Student: The target is a MoaD/ThiS family protein from Planctomycetota, one of the small ubiquitin-like sulfur carriers. The binder is an antibody Fv, with residues numbered sequentially along each chain.
Target sequence: MVFRVLIFGSLAHELSCASIAVDVPDNASVRDVNEALAASHPHKATFFRGARLAVNHSFRSADALLRAGDEIALVELVGGG
Starting design, VH and VL: VH: QVQLVQSGAEVKKPGSSVKVSCKASGGIISRLGISWVRQAPGQGLEWMGWILSTYGVVNYAQKFQGRVIITADESSNTAYMELNSLKSEDTAVYYCAKSMDLEKLGSPDHPNNGMDIWGQGTMVTVSS VL: DIVLTQTPLSLPVSLGDQASISCRSSQSLVNGDGNNLLHWYLQKPGQSPKLLIYKASNRASGVPDRFSGSGSGTDFTLKISRVEAEDLGVYFCSQNLHFPMFTFGAGTKLELK

The predicted pose of the binder on its target:
Amino acid sequence: MVFRVLIFGSLAHELSCASIAVDVPDNASVRDVNEALAASHPHKATFFRGARLAVNHSFRSADALLRAGDEIALVELVGGG
Amino acid sequence: QVQLVQSGAEVKKPGSSVKVSCKASGGIISRLGISWVRQAPGQGLEWMGWILSTYGVVNYAQKFQGRVIITADESSNTAYMELNSLKSEDTAVYYCAKSMDLEKLGSPDHPNNGMDIWGQGTMVTVSS
Amino acid sequence: DIVLTQTPLSLPVSLGDQASISCRSSQSLVNGDGNNLLHWYLQKPGQSPKLLIYKASNRASGVPDRFSGSGSGTDFTLKISRVEAEDLGVYFCSQNLHFPMFTFGAGTKLELK
């Protein structure tokens, strides 16, 4: 499965992209997306492994399973900075 | 196909505010990244800011920070741009344009890096 | 900010002529995916801009094949193989390398001699 992970703010500016394409196995979890992001961006691997992902506008556990067509976004949390 | 229809022309005095509306049809406003762009008479185009309300994202060009407020109302399927403390140099045509479509992410033909659908424009004249 | 410089600012033509418009960027427009984030619009008199070319060389839906875009990095060109009356107006290049912000060239007016 391929997902385009939406990115915003300083991350989108730094990478000059609105999204990052990741290829994950069928029946992949949210954690698998974090690992795929880290693998494709080794200089930010710690950031991507710890990043909180929204799936279809809701934050999900790292073990949550993905379906083809799910909308995934890396949304920076308001209030911490 | 998405269409964007804007509110009518306005004449304003210096120091007042204007709020321009942009109603979407053929799509849901919260699923669209809506940019606002202005064009002074005989001049080029200037990006003012955008909203993607599904994710609560709003960004403004530095020039307009503090004077512009961009919002969206899902119940009326309408985006708004409010410009405060108007000056004569704010006389322009104001456009809304679709600069992202969440329903078309990942498509090889998706023009999320351009503005593919524009409103008809709203003339705002600031004069005493 | 990324500055886009268009040349010429005015381009007088006869119908049937080939036209060529240049857009130069103050920095490379290649993004993290390897795409050139340079777009072309036509604004006909009294109308809103319309997208012609996105990502340097891709024609938008409904745009005739007499329009073509080329270039990469900092130097880009829009060509019209045979100018028709409906092609008259102002052409803008635009970039959005630092999503979501756009900047625009000053425009090139395509007009009859």
How does it sit?

Tutor: Every binding label here comes from computed interface scores on modelled structures, not from experiments. In the model, VH covers one side of the site. R31 pairs with target E71 and hydrogen-bonds to target H57, Y55 lies across L6, F8, H57, E71 and A73, and L52 and V57 rest on F8. In CDR-H3, L102 and L105 both touch L6. VL takes the other side: N31 and L97 meet S16, H98 meets H13, F99 meets A18, and D33 forms a salt bridge with R4.

Student: First, CDR-H3. What does the VH swap G106Y do?

Tutor: The predicted effect is positive, so Y106 joins the template. G106 has no steady contact with the target. Y106 packs against F3, R4 and G69, and its side chain hydrogen-bonds to the backbone of R4 and D70. Probably the gain comes from a large aromatic ring with a polar hydroxyl filling a spot where glycine offers no side chain.

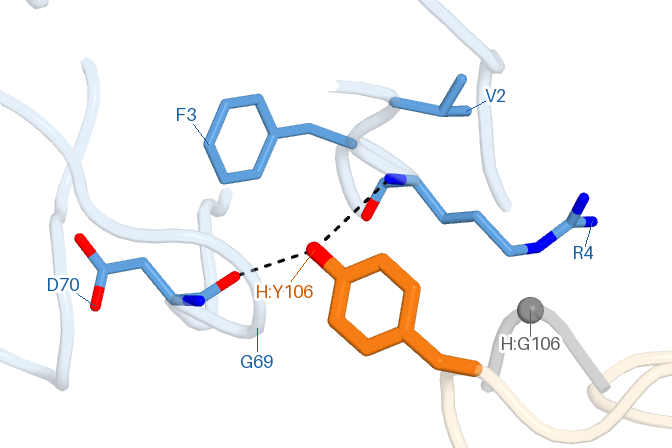
VH G106Y near target V2, F3, R4, G69 and D70, with the old side chain gray, the new one orange and the target blue. Only one of the repeated predictions is pictured each time, with dashes for its possible hydrogen bonds; some don't hold up in repeat predictions, and the text doesn't count them.

Student: On the light chain, in CDR-L1, what about G32Y?

Tutor: Predicted binding hardly moves, and the template keeps G32. The glycine only grazes L15 and S16, while Y32 packs on L15 and H41. The added contacts seem to be worth little, perhaps because they lie at the margin of the interface.

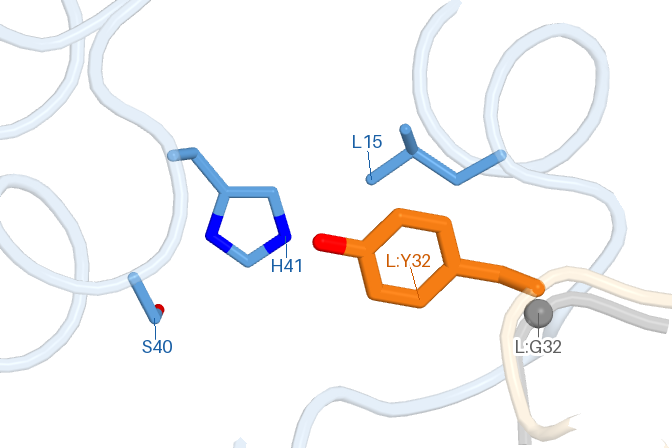
VL G32Y near target L15, S40 and H41.

Student: Back on VH, the next design pairs two swaps, V58A/Y106G. V58 is in CDR-H2.

Tutor: A strongly negative predicted effect, so neither is kept. Residue 58 has no steady target contact as valine or as alanine. At 106, glycine gives up the packing on F3 and G69 and the hydrogen bonds to R4 and D70, leaving only a light touch on R4. Losing the tyrosine is the likelier cause, but the pair can't be separated here.

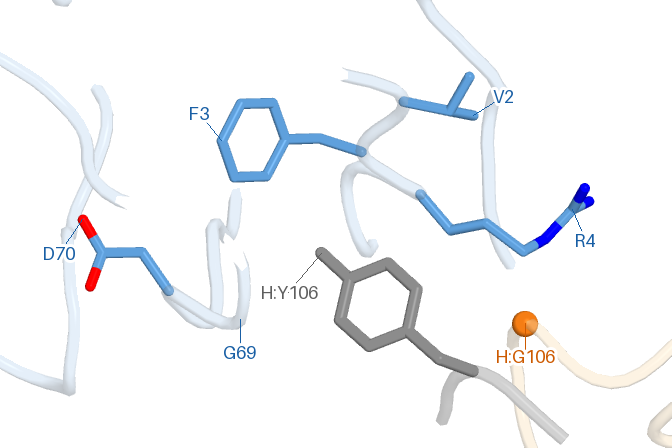
VH Y106G near target V2, F3, R4, G69 and D70.

Student: In CDR-L3, what does L97M do?

Tutor: For this one the model predicts a positive effect, and M97 enters the template. Both residues pack on S16, but with methionine the backbone at 97 also hydrogen-bonds to S16. Nearby, L37 now reaches S16, and F99 reaches A12 and C17. Methionine is flexible as well as greasy, which may help this loop settle closer.

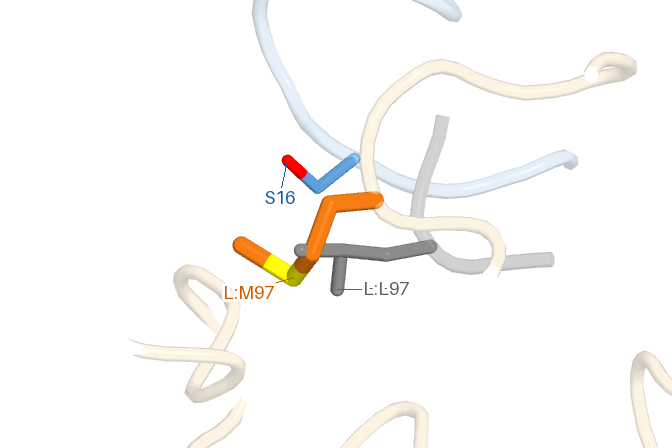
VL L97M beside target S16.

Student: Now a CDR-H3 swap to a much bigger side chain, VH M100W?

Tutor: The predicted effect is negative, and heavily so; M100 stays. Oddly, the contacts look richer: M100 merely brushes A18, whereas W100 packs on both L6 and A18. The contact list doesn't explain the drop. Tryptophan's bulk may strain the loop, but that is a guess.

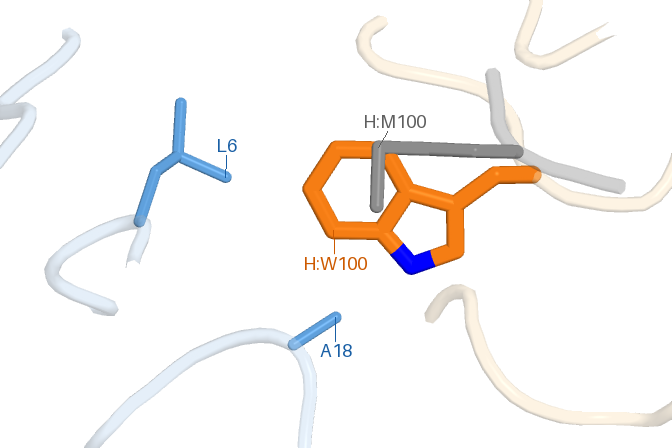
VH M100W near target L6 and A18.

Student: What about a double swap on VH, L52Q/L102F, touching CDR-H2 and CDR-H3?

Tutor: Strongly negative, by prediction, and the template is unchanged. L52 packs on F8, and Q52 holds nothing steadily. F102 keeps L102's contact with L6 and adds F8, while M100 gains A18. A polar glutamine is a poor match for greasy F8, which may be part of the trouble, though the two swaps come together and the blame can't be divided.

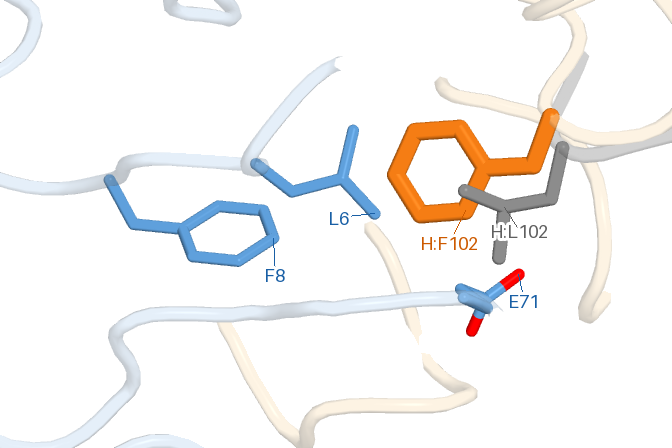
VH L102F near target L6, F8 and E71.

Student: Then take position 102 alone. What happens with VH L102G?

Tutor: Predicted binding falls sharply, a large negative effect, so L102 remains. The leucine packs on L6; with glycine, the model no longer settles on a trustworthy placement, so there are no new contacts to read. The likely reason is the loss of a hydrophobic side chain against a hydrophobic partner.

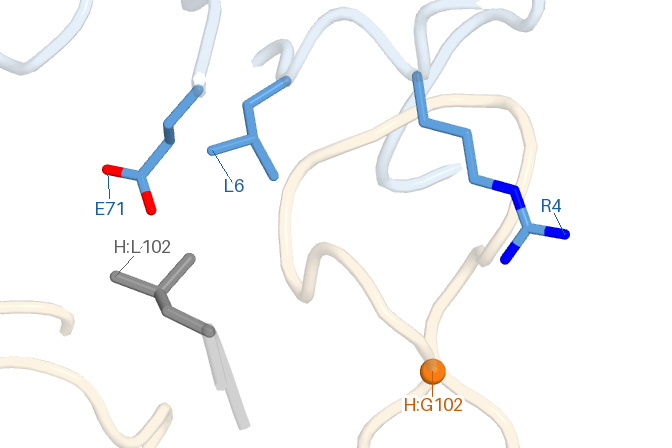
VH L102G, laid onto the earlier design's pose, near target R4, L6 and E71.

Student: Two neighbours in CDR-L3 next, VL H98G/F99Y?

Tutor: Positive, according to the prediction, and both swaps are carried forward. H98 packs on H13, and G98 just grazes it. Y99 keeps F99's packing on A12, C17 and A18, and its backbone now pairs with the backbone of H13. Removing the bulk at 98 may let the loop come nearer, but the design doesn't show which swap matters.

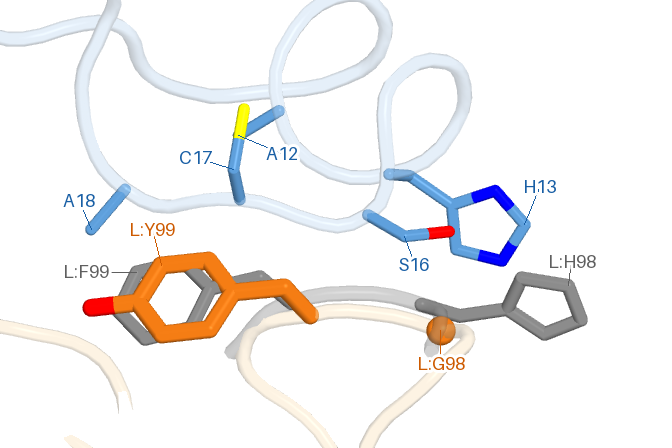
VL H98G/F99Y near target A12, H13, S16, C17 and A18.

Student: The template now has Y106 in VH. Would Y106M do as well?

Tutor: No, the predicted effect is negative, and Y106 stays. M106 still packs on F3 and R4, and picks up V2, but it loses G69 and the side-chain hydrogen bonds to the backbone of R4 and D70. The backbone hydrogen bond from L105 to R4 goes too. It seems that grease alone doesn't replace a side chain that is both aromatic and polar.

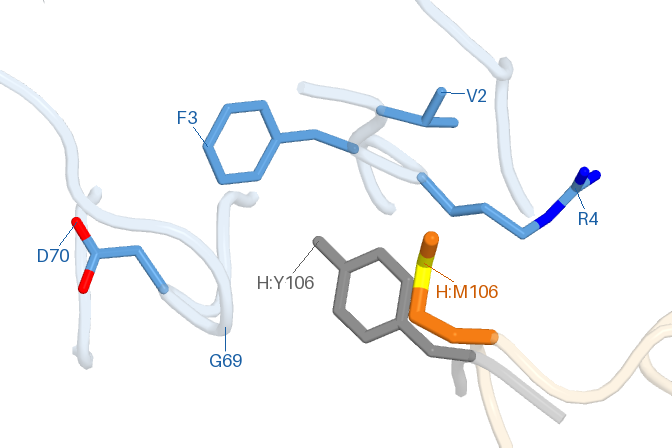
VH Y106M near target V2, F3, R4, G69 and D70.

Student: And a CDR-H2 pair, VH L52A/Y55I?

Tutor: This design is predicted to be far worse, so the template holds. L52 packs on F8, while Y55 spans L6, F8, H57, E71 and A73 and hydrogen-bonds to E71. With both changed, the model has no reliable pose to offer. Both side chains shrink and the tyrosine's hydroxyl is lost, which probably weakens this side, but the shares of the two swaps are unknown.

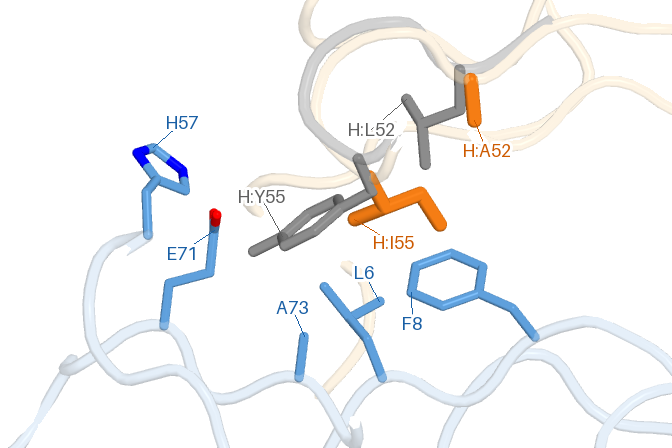
VH L52A/Y55I, laid onto the earlier design's pose, near target L6, F8, H57, E71 and A73.

Student: Next to Y106 sits S107. What does VH S107P do?

Tutor: The model gives it a negative effect, and S107 is kept. The backbone of S107 hydrogen-bonds to R4; P107 has no steady contact. Y106 also loses G69 and its bond to D70, and a new hydrogen bond from N112 to the backbone of A18 doesn't make up for it. Proline's rigid ring probably disturbs the loop that positions Y106.

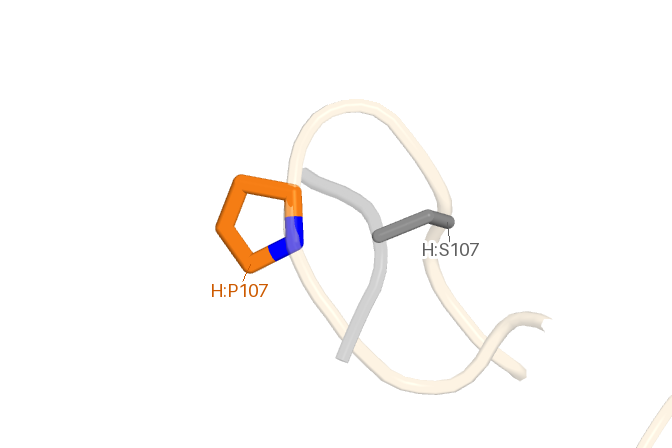
VH S107P, with the old binder laid onto the new pose and no target residue close enough to be drawn.

Student: Back to CDR-L1 with a small polar residue, VL G32S?

Tutor: Essentially neutral in the prediction, so G32 stays. The glycine scarcely meets L15, whereas S32 packs on it and hydrogen-bonds to its backbone through both side chain and backbone. Those bonds bring no predicted gain, and the contacts don't say why.

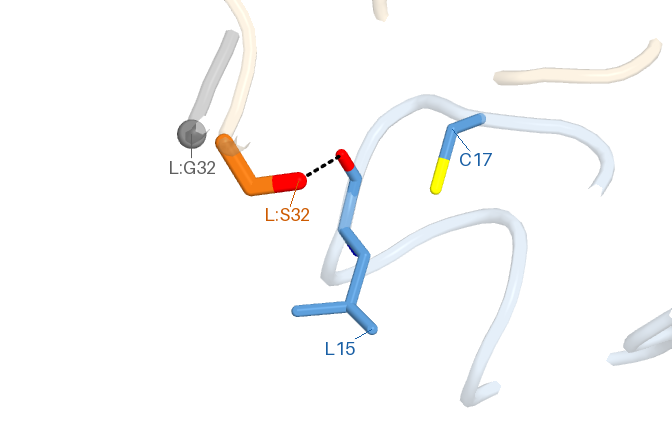
VL G32S near target L15 and C17.

Student: How does the template take losing the side chain at VL 97, with M97G?

Tutor: Badly: the predicted effect is strongly negative, and M97 remains. Its packing and backbone hydrogen bond to S16 shrink to a faint touch on S16 and C17, and L37 lets go of S16 as well. Glycine has no side chain to fill the space, which likely loosens this whole patch.

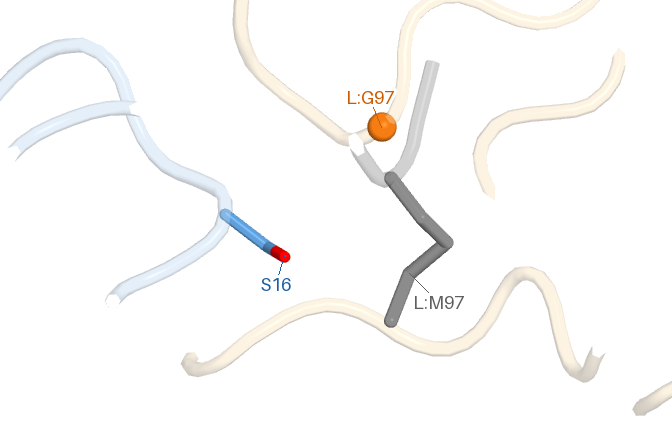
VL M97G beside target S16.

Student: At VH 102, what about a polar aromatic, L102Y?

Tutor: Again the predicted effect is negative by a wide margin, and leucine stays. Y102 holds L6 and adds A18, and D101 and H110 gain packing on A18 and R4. Yet R31 loses its hydrogen bond to H57, and L105 loses R4 entirely. The larger ring probably pushes neighbouring residues out of place.

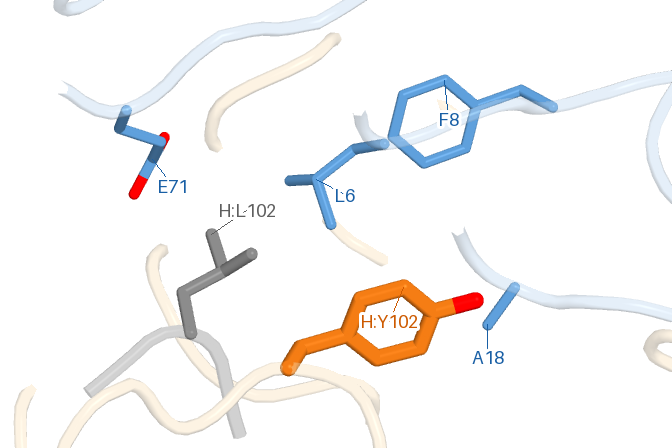
VH L102Y near target L6, F8, A18 and E71.

Student: And a long, charged side chain at VL 32, G32R?

Tutor: No real change is predicted, and the template keeps glycine. G32 hardly meets L15, and R32 finds no steady partner. The side chain probably stays largely in solvent, where its charge neither helps nor hurts.

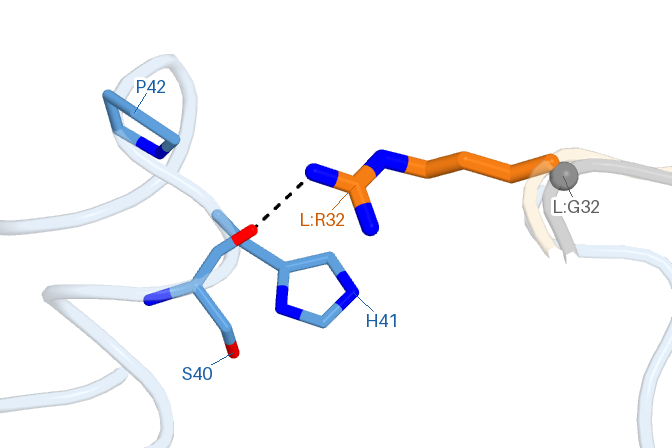
VL G32R near target S40, H41 and P42.

Student: Does VL 99 need its ring? Take Y99M.

Tutor: The prediction is about level, so Y99 stays by default. M99 keeps C17 and A18 and gains S16, but loses A12 and the backbone pairing with H13. Another sizeable hydrophobic side chain seems to serve nearly as well here.

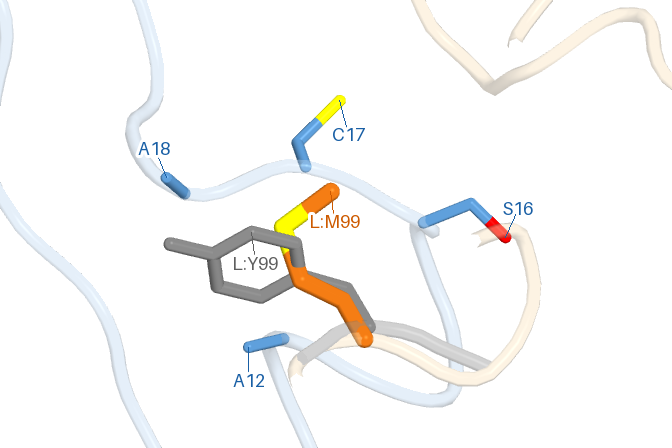
VL Y99M near target A12, S16, C17 and A18.

Student: Now one swap on each chain, VH Y106P with VL Y99D?

Tutor: A large negative effect is predicted, and neither is adopted. Y106 brings its packing and hydrogen bonds around R4 and D70, and Y99 its packing on A12, C17 and A18. With both replaced, no dependable pose emerges. Proline can't offer tyrosine's hydroxyl, and aspartate puts a charge against a mostly greasy patch; either could be responsible.

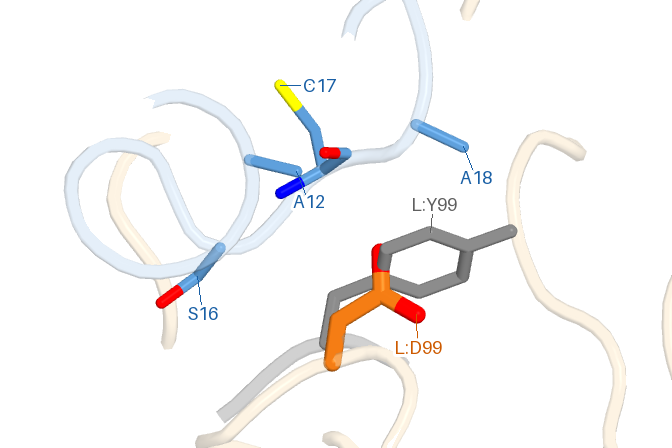
VL Y99D near target A12, S16, C17 and A18.

Student: What about VH L105Y, also in CDR-H3?

Tutor: Predicted binding drops steeply, so L105 stays. Y105 still packs on R4 and L6, but a side-chain hydrogen bond to R4 takes the place of the backbone one. Around it, Y55 loses its packing on E71, and Y106 loses F3 and its bond to R4. The bulkier ring probably crowds its neighbours.

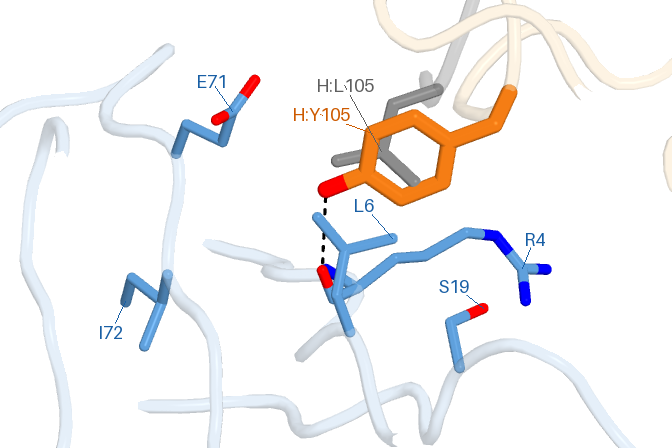
VH L105Y near target R4, L6, S19, E71 and I72.

Student: So which design ends up best?

Tutor: The template carrying VH G106Y and VL L97M/H98G/F99Y, which is predicted to be far better than the start.
Final design, VH and VL: VH: QVQLVQSGAEVKKPGSSVKVSCKASGGIISRLGISWVRQAPGQGLEWMGWILSTYGVVNYAQKFQGRVIITADESSNTAYMELNSLKSEDTAVYYCAKSMDLEKLYSPDHPNNGMDIWGQGTMVTVSS VL: DIVLTQTPLSLPVSLGDQASISCRSSQSLVNGDGNNLLHWYLQKPGQSPKLLIYKASNRASGVPDRFSGSGSGTDFTLKISRVEAEDLGVYFCSQNMGYPMFTFGAGTKLELK

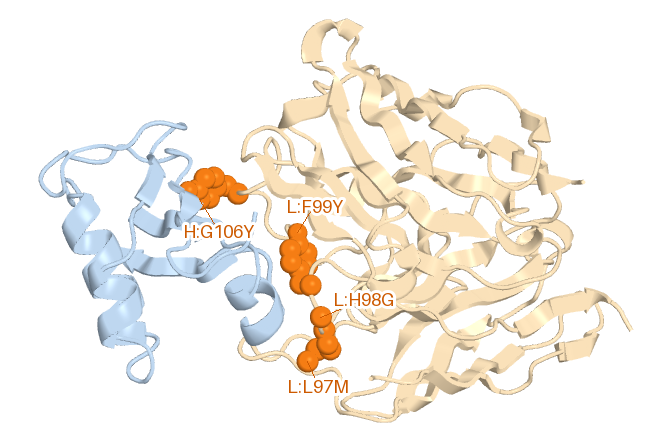
The whole final complex, target pale blue and binder pale orange, with the side chains that differ from the start as orange spheres.

Student: What does this target want from a binder, then?

Tutor: The predictions favor a close-fitting VH. At 102 and 105, leucine suits L6: glycine or tyrosine at 102 costs a lot, as does tyrosine at 105. At 106, tyrosine beats glycine and methionine, since it both packs and hydrogen-bonds around R4 and D70. Keep S107 rather than proline, and avoid tryptophan at 100. In CDR-H2, L52 on F8 and Y55 across to E71 look valuable, but they change only alongside other swaps, so that lesson is tentative. R31, facing H57 and E71, is never swapped itself.

On VL, position 97 wants a hydrophobic side chain against S16, with methionine ahead of leucine and glycine poor. Position 99 accepts tyrosine or methionine near C17 and A18; aspartate is suspect, though tested only in a pair. Glycine at 98 is fine alongside Y99. Position 32 matters little, whether glycine, serine, tyrosine or arginine. Above all, extra contacts don't guarantee a better prediction: a bulky newcomer can touch more of the target and still cost the design.